Side-chain swaps in a nanobody against a Lactobacillaceae sce7726 family protein

Target, an sce7726 family protein from Lactobacillaceae: MNKLDDKDIRAVLRKMVSAYKNARVFDEYTTYSGKSRADLVAINGHVNAFEIKSDYDSLNRLENQVREYDLNFERNCIVAGEKYIEEVSKIVPDHWGIIMARRNRENKVSLNYKRVAKLNPNLDFVSFTGLLESSKLRKIILDNNFYAKAGLNRDAVNGMFKYDLIAYLDSKLSRYQKSTLKGVIRAKLKEE

Starting nanobody, numbered sequentially rather than by an antibody scheme: EVQLVESGGGLVQPGGSLTLSCAASGFTISSYNMAWYRQAPGKKRELVAGVNKDGRAFYMDSVKGRFTISRDNAKNSVYLQMNSLRAEDTAVYYCAARKDSYTPPEYWGQGTLVTVSS

Co-folded model of the target and the binder:
Amino acid sequence: MNKLDDKDIRAVLRKMVSAYKNARVFDEYTTYSGKSRADLVAINGHVNAFEIKSDYDSLNRLENQVREYDLNFERNCIVAGEKYIEEVSKIVPDHWGIIMARRNRENKVSLNYKRVAKLNPNLDFVSFTGLLESSKLRKIILDNNFYAKAGLNRDAVNGMFKYDLIAYLDSKLSRYQKSTLKGVIRAKLKEE
Amino acid sequence: EVQLVESGGGLVQPGGSLTLSCAASGFTISSYNMAWYRQAPGKKRELVAGVNKDGRAFYMDSVKGRFTISRDNAKNSVYLQMNSLRAEDTAVYYCAARKDSYTPPEYWGQGTLVTVSS
């Protein structure tokens, strides 16, 4: 029985997520901190990230990857070979999706959902907002009056370091206002 | 070893002035964005002012017009000139450095206490 490698799983996964209506698919998507890189990200509404663990991978870094993905992405899914399914189920949180990859009788890769991802309750506003490029983010903040709601003037929005700007908005905007801003951000991330 | 060392804090009367200094060692500030933060007792640490690696400064509204941030790359130091001090400026002031503007600071000083009181 041939082991599943990353390329085999990735090819089938990309085909699957590309079939979503109006989906944009990104490879090797770097988290805000730069500490991790999602194998695939698909945006067809919410931002969906996928981590692939092939038969050749170890799970040693998975706990750290889970923490990093949960800061950045609205839905997260692990895609793993059959031998890893029981172990990854113990590692990833209940809101993560689980997709099993295996070779069928014809030696073709198949993907089966063991669990559908729920909306990520641990999403970090600063990390998610920070995924958007600085100039586009500042334009959204100015054009949609988020700066005024937070008590900033336009000079501060244009002059503050990106991290400080986002952290300030996080501390000053209401939960509703942050939810509205996230909606505009996810639409812009899809256009990149 | 990387260090940021603040100095110049002290007791000053309302309306007075102080100059804070931040000396960096173990790295050169020329490629870093530098900022001052402050933390009053029982409050969250807040941004005061920053100066990017190109020398462009920005100020939070609470200090704009009263404080001036500057950098001296040759002396590997950053300064905060504080004028027209008020009681609400009382805090521990921290110098911080980051290479990229989109990340939190990598390096922090230990802080210097400024007390504005009669």

All structures and binding effects here are computed predictions, not measurements.

Binder Asn33 in CDR1 rests against target Phe161, and binder Pro104 in CDR3 against target Tyr163. Does swapping Asn33 to Phe and Pro104 to Val strengthen or weaken the complex?

Result: It is predicted to weaken it greatly, and the starting design remains the template, the design on which new swaps are made. No reliable bound arrangement emerges. Crowding at Phe161 or a more flexible CDR3 could be responsible.

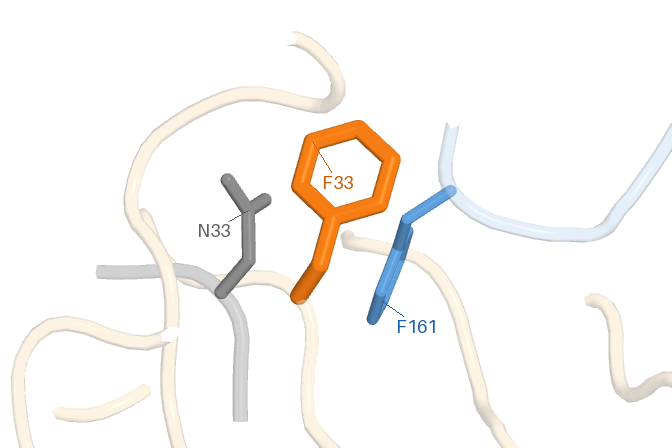
Binder Asn33 to Phe beside target Phe161, with the old side chain gray, the new one orange and the target blue. Only one of the repeated predictions is pictured each time, with dashes for its possible hydrogen bonds; a bond that most other predictions lack is treated as absent in the text.

Binder Asn33 and Ser101 both touch target Phe161, and Ser101 forms backbone-to-backbone hydrogen bonds with target Lys162 and Tyr163. Binder Tyr102 lies against target Tyr32 and Lys162, its backbone bonding to Tyr32. How would Asn33 to Val, Ser101 to Phe and Tyr102 to Ser change engagement?

Result: Predicted engagement weakens sharply, so the template stays. The mutant cannot be placed with confidence, perhaps because changing neighboring CDR3 residues upsets the backbone pairing.

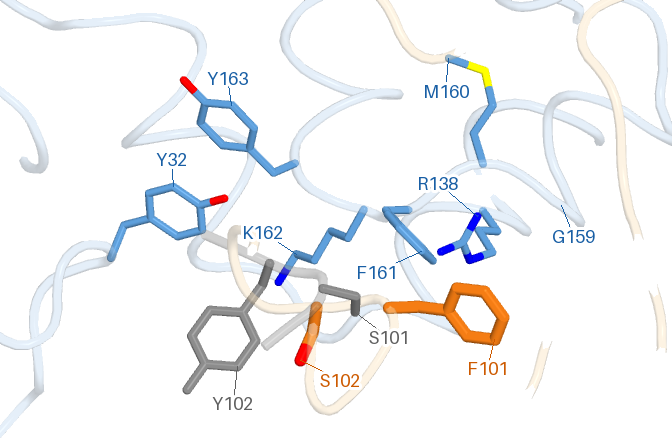
Binder Ser101 to Phe and Tyr102 to Ser near target Tyr32, Phe161, Lys162 and Tyr163.

Give a verdict on binder Asn33 to His alone, at the contact with target Phe161: tighter, looser or the same binding?

Result: Tighter in the prediction, and this mutant becomes the template. His33 meets the same Phe161. Its flat ring probably offers the phenyl group a better surface than the amide does, while remaining compact and polar.

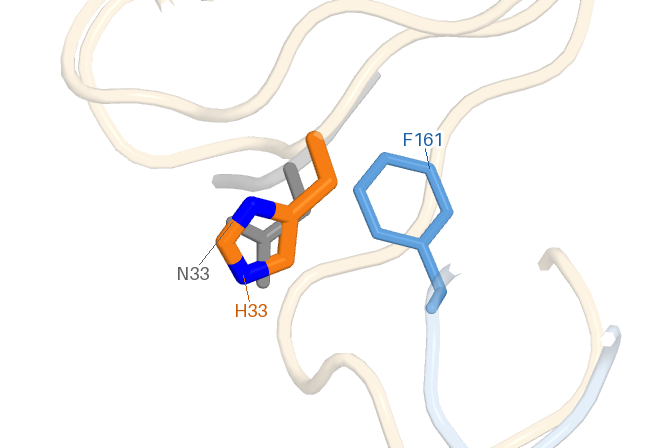
Binder Asn33 to His beside target Phe161.

In the binder's CDR2, Val51 grazes target Phe161, while Phe58 covers target Gly159, Met160 and Phe161. Binder Arg98 in CDR3 touches Phe161 and forms a salt bridge with target Asp164. Do Val51 to Tyr, Phe58 to Glu and Arg98 to Tyr strengthen or weaken the complex?

Result: They weaken the modelled complex severely and are dropped. No dependable structure shows why, but replacing an aromatic contact with an acid while removing a positive charge near Asp164 is plausibly costly.

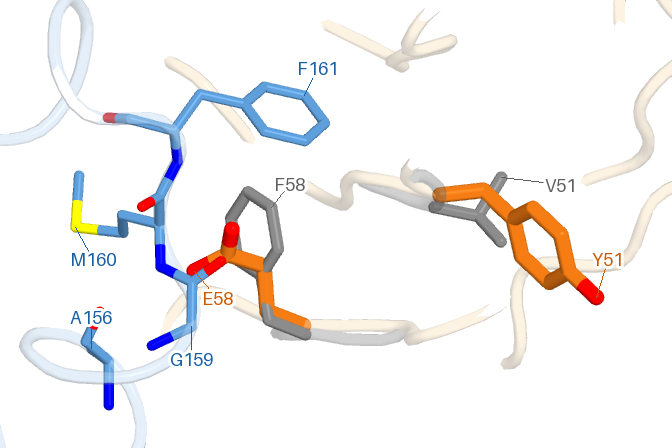
Binder Phe58 to Glu and Val51 to Tyr, overlaid on the template's pose, near target Gly159, Met160 and Phe161.

Binder Asn52 in CDR2 only brushes target Phe161, binder Phe58 lies along that target loop, and binder Ser101 pairs with the backbone just beyond. How would Asn52 to Met, Phe58 to Glu and Ser101 to Arg change engagement?

Result: Computed engagement is far weaker, and the template stands. The binding geometry is unresolved. Both mutants carrying Glu58 fare badly, suggesting that an acid suits this largely nonpolar patch poorly, though neither isolates it.

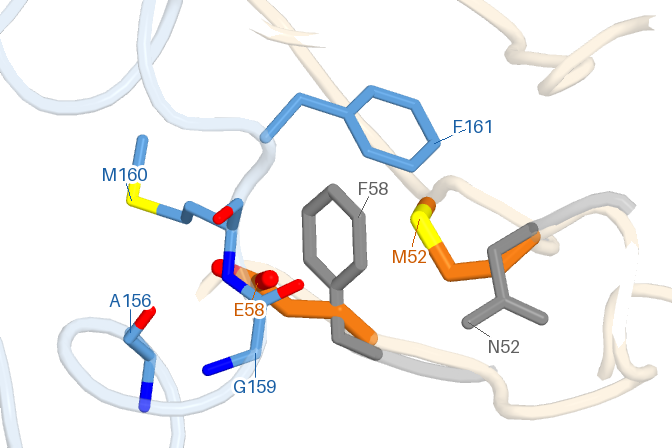
Binder Phe58 to Glu and Asn52 to Met, overlaid on the template's pose, near target Gly159, Met160 and Phe161.

In the binder, Ala35 of CDR1 just reaches target Phe161, Arg56 of CDR2 has no consistent partner, and Tyr102 meets target Tyr32 and Lys162. Give a verdict on Ala35 to Val, Arg56 to Leu and Tyr102 to Phe: tighter, looser or the same?

Result: Much looser by prediction, so none is kept. Without a credible complex, contacts cannot explain the loss. Extra bulk at position 35 and the missing hydroxyl at 102 are both candidates.

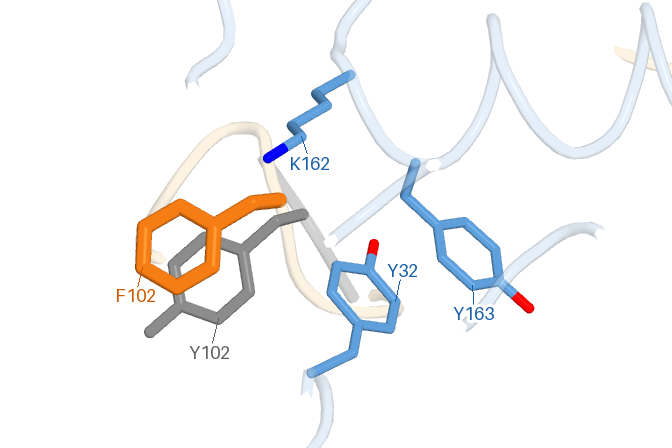
Binder Tyr102 to Phe near target Tyr32, Lys162 and Tyr163.

Binder Ala57 makes no lasting contact, its neighbor Phe58 covers target Gly159 through Phe161, and binder Tyr102 leans on target Tyr32 and Lys162. Do Ala57 to Gly, Phe58 to Arg and Tyr102 to Asp strengthen or weaken the complex?

Result: They strengthen the predicted complex, and all three enter the template. Gly57 still has no steady partner, and Arg58 lies against Phe161. Asp102 retains the backbone bond to Tyr32, touches Lys162 and adds a hydrogen bond to target Ser134.

The nanobody also shifts. Its framework Tyr37 settles against target Tyr163 and Asp164, and its Lys44 forms a salt bridge with target Asp170. Binder Leu47, Asp61 and Lys64 lose their respective links to target Met160, Asn153 and Asp155. The gain may reflect this repositioning, and no single swap can be credited.

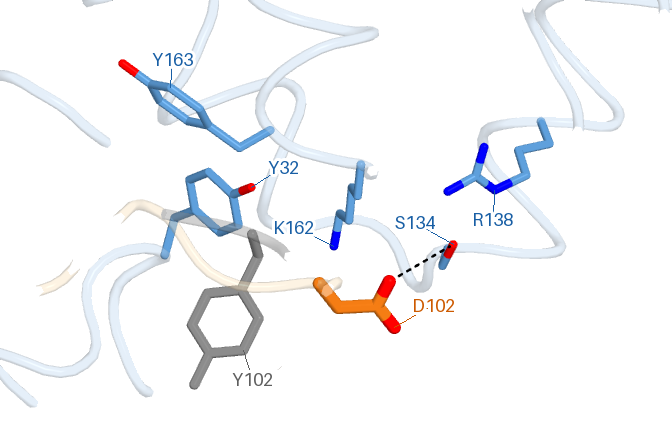
Binder Tyr102 to Asp among target Tyr32, Ser134, Arg138, Lys162 and Tyr163.

Binder Thr103 in CDR3 only skims target Tyr32 and Tyr163. How would Thr103 to Gly change engagement?

Result: It weakens predicted engagement, so the template is unchanged. Gly103 skims the same tyrosines. Binder Arg58 gains a hydrogen bond to the backbone of target Gly159, but binder Asp102 loses its bond to target Ser134. Glycine may loosen the loop that positions Asp102 in this template.

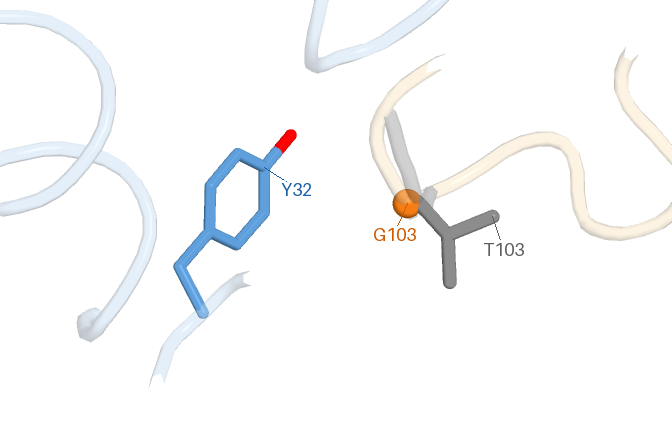
Binder Thr103 to Gly beside target Tyr32.

Binder Arg58 lies against target Phe161. Give a verdict on Arg58 to Lys: tighter, looser or the same?

Result: Looser as modelled, and Arg58 stays. Lys58 leaves Phe161 and only grazes target Gly159, while the bond from binder Asp102 to target Ser134 disappears. Since the charge is preserved, arginine's broad, flat end probably matters for covering the ring.

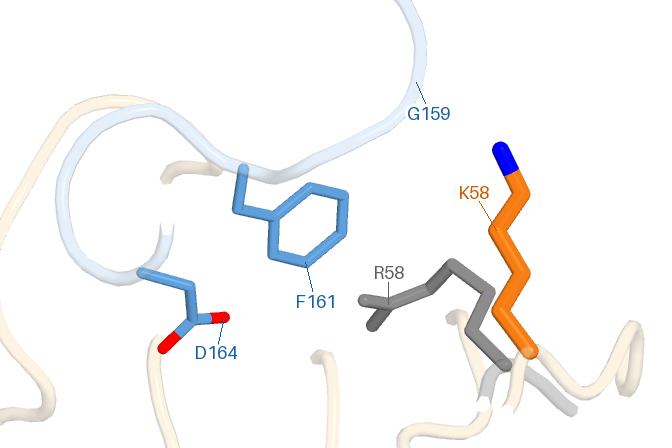
Binder Arg58 to Lys near target Gly159, Phe161 and Asp164.

Binder Arg58 touches target Phe161, binder Asp102 bonds to target Tyr32 and Ser134, and binder Pro104 nestles against target Tyr32, Ser33 and Tyr163. Do Arg58 to Leu, Asp102 to Val and Pro104 to Ile strengthen or weaken the complex?

Result: They are expected to weaken it greatly and are discarded. No convincing placement is found. Valine cannot form a side-chain hydrogen bond and isoleucine lacks proline's backbone constraint, so either could contribute.

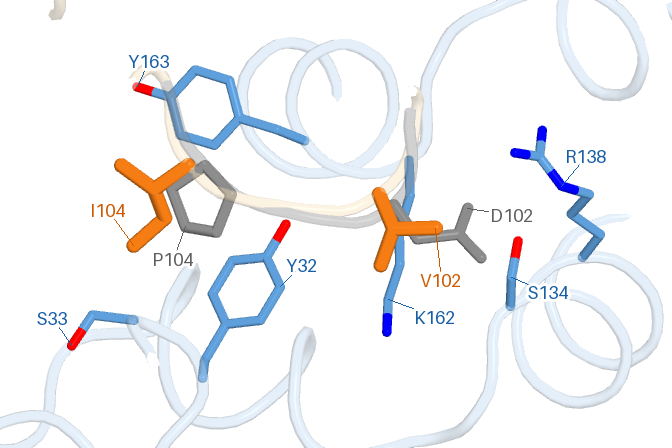
Binder Asp102 to Val and Pro104 to Ile near target Tyr32, Ser33, Ser134 and Tyr163.

Binder Thr103 lightly contacts target Tyr32 and Tyr163, while its neighbor Pro104 fits against both and target Ser33. How would Thr103 to Ser and Pro104 to Asn change engagement?

Result: Modelled engagement falls steeply, and the template holds. The bound position is uncertain. Every mutant lacking Pro104 does badly, hinting that its ring shapes CDR3 against the tyrosines, although other swaps always accompany its loss.

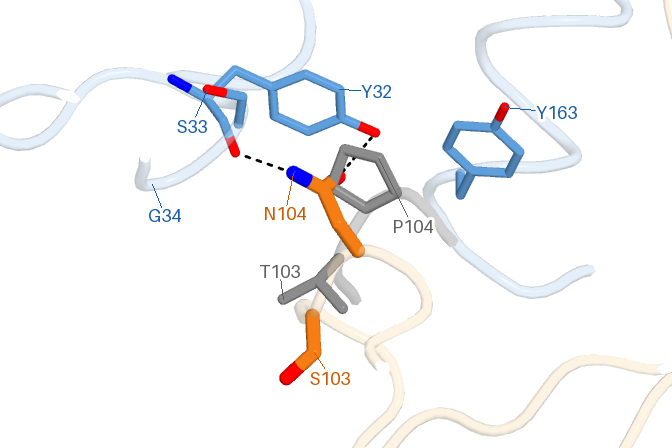
Binder Pro104 to Asn and Thr103 to Ser near target Tyr32, Ser33 and Tyr163.

Binder Asp102 bonds to target Tyr32 and Ser134 and touches target Lys162. Give a verdict on Asp102 to Trp: tighter, looser or the same?

Result: Far looser in the prediction, so Asp102 remains. This swap alone leaves no trustworthy complex. The indole may be too bulky for the shifted arrangement, even though tyrosine fits the starting one, and an acid may better suit nearby Lys162.

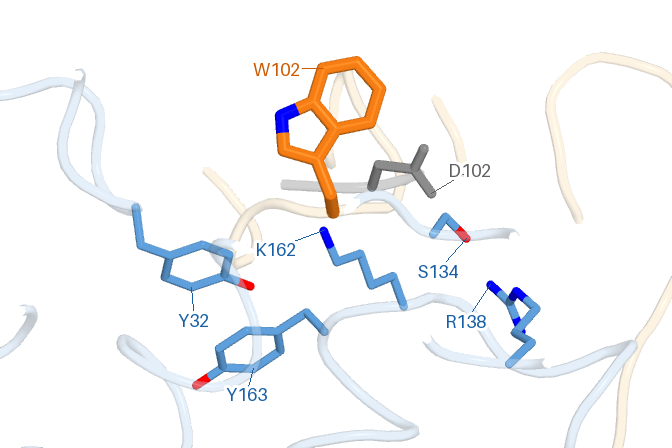
Binder Asp102 to Trp near target Tyr32, Ser134, Arg138 and Lys162.

Binder Arg98 touches target Phe161 and pairs its charge with target Asp164, while binder Thr103 skims target Tyr32 and Tyr163. Do Arg98 to His and Thr103 to Gly strengthen or weaken the complex?

Result: They strengthen the computed complex, and both join the template. His98 gives up the salt bridge but contacts both Phe161 and Tyr163. Gly103 remains peripheral, and binder Asp102 loses its bond to target Ser134. Because Thr103 to Gly alone is unfavorable, His98 appears to drive the gain, at least alongside glycine, perhaps by fitting against both aromatic rings.

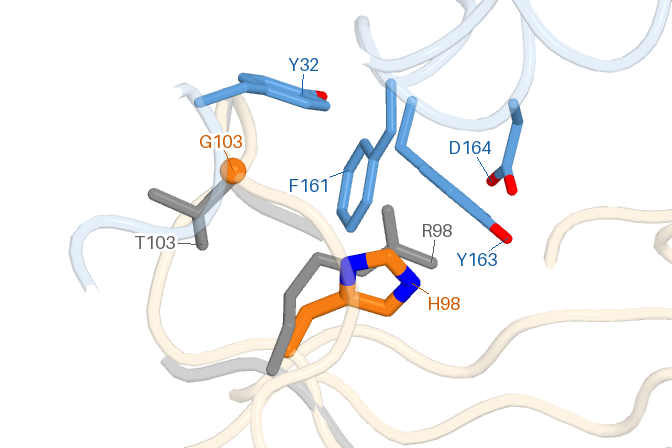
Binder Arg98 to His and Thr103 to Gly near target Tyr32, Phe161, Tyr163 and Asp164.

Binder His98 meets target Phe161 and Tyr163, and binder Ser101 touches Phe161 while pairing backbones with target Lys162. How would His98 to Tyr and Ser101 to Arg change engagement?

Result: Predicted engagement weakens, and neither swap is kept. Those contacts persist, Tyr98 adds a hydrogen bond to target Asp164, and Arg101 bonds to the target backbone from Asn158 to Met160. However, Arg101 approaches the target's similarly charged Arg138. Binder Asp102 regains target Ser134 but loses its bond to target Tyr32, and binder Pro104 leaves target Ser33 and Tyr163. Repulsion and lost packing may outweigh the new bonds.

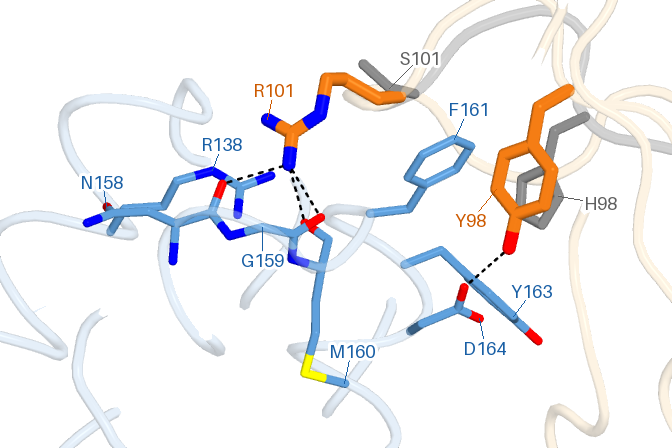
Binder Ser101 to Arg and His98 to Tyr near target Arg138, Asn158 through Phe161, Tyr163 and Asp164.

Binder Asp102 bonds through its backbone to target Tyr32, and binder Gly103 grazes target Tyr32 and Tyr163. Give a verdict on Asp102 to Thr and Gly103 to Val: tighter, looser or the same?

Result: Much looser by prediction, leaving the template as it is. There is no reliable complex to inspect. Two adjacent side chains that branch close to the backbone may distort CDR3, and losing the negative charge near target Lys162 could also matter.

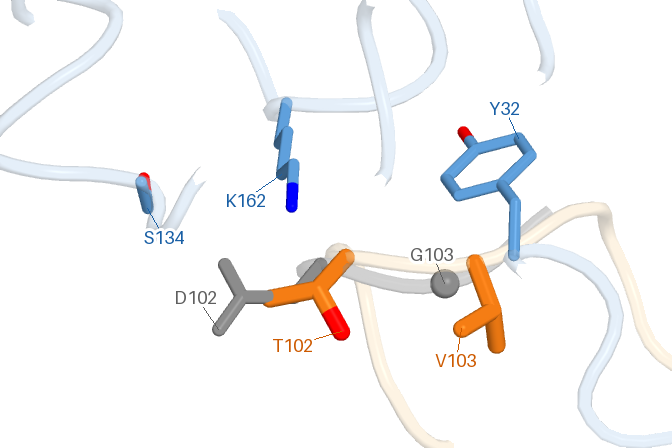
Binder Asp102 to Thr and Gly103 to Val near target Tyr32, Ser134 and Lys162.

Binder His33 sits against target Phe161, which binder Asn52 only brushes. Do His33 to Met and Asn52 to Met strengthen or weaken the complex?

Result: They weaken the modelled complex greatly, and neither is kept. Both methionines contact Phe161, so the contacts do not explain the drop. A flexible chain may substitute poorly for histidine's ring, but the two swaps cannot be separated.

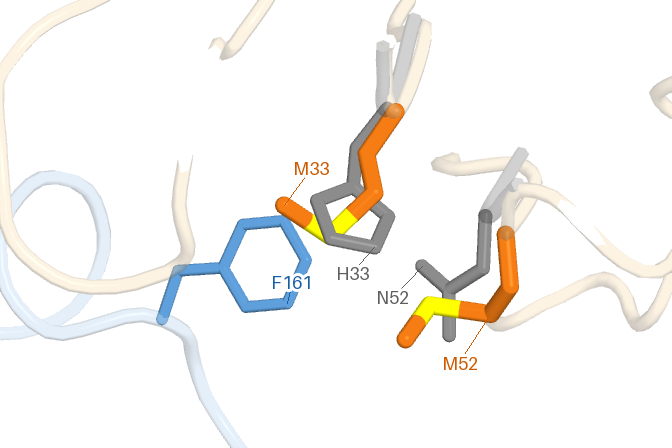
Binder His33 to Met and Asn52 to Met beside target Phe161.

The best design overall carries Asn33 to His, Ala57 to Gly, Phe58 to Arg, Arg98 to His, Tyr102 to Asp and Thr103 to Gly. It is predicted to bind far better than the starting nanobody, with a confidently modelled interface.

Its sequence: EVQLVESGGGLVQPGGSLTLSCAASGFTISSYHMAWYRQAPGKKRELVAGVNKDGRGRYMDSVKGRFTISRDNAKNSVYLQMNSLRAEDTAVYYCAAHKDSDGPPEYWGQGTLVTVSS

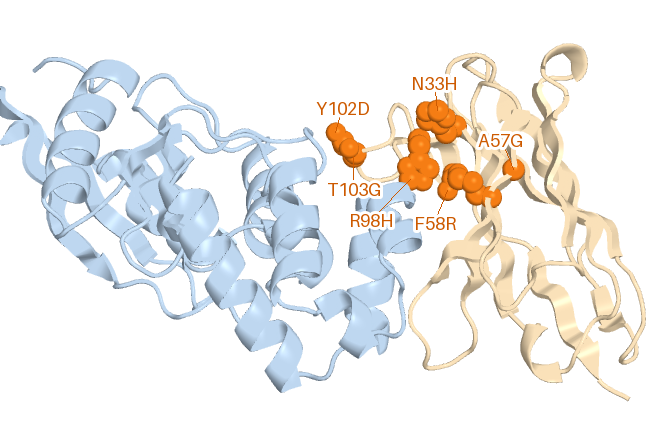
The whole final complex, with the target pale blue, the binder pale orange and the side chains that differ from the start as orange spheres.

The predictions favor a binder built around target Phe161 and Tyr163. Flat, polar side chains suit Phe161: histidine at binder positions 33 and 98, and arginine rather than lysine at 58. In CDR3 they favor a small Ser101 pairing backbones with target Lys162, a compact Asp102 whose backbone bonds to target Tyr32, and Pro104 against target Tyr32, Ser33 and Tyr163. Binder Gly103 is favored only together with His98. Unchanged binder residues complete the modelled interface: Tyr37, Pro105 and Trp108 meet target Tyr163, Tyr37 and Leu47 meet target Asp164, Met60 rests on target Met160 and Tyr168, and Lys44 pairs with target Asp170, though close to target Lys178.

The clearest thing to avoid in this arrangement is tryptophan at binder position 102. Combined swaps also argue, less firmly, against replacing Pro104, an acid at 58, large side chains at 101 and purely nonpolar ones at 33. Extra contacts alone do not ensure tighter predicted binding, which seems to depend more on a close fit around the target's aromatic rings.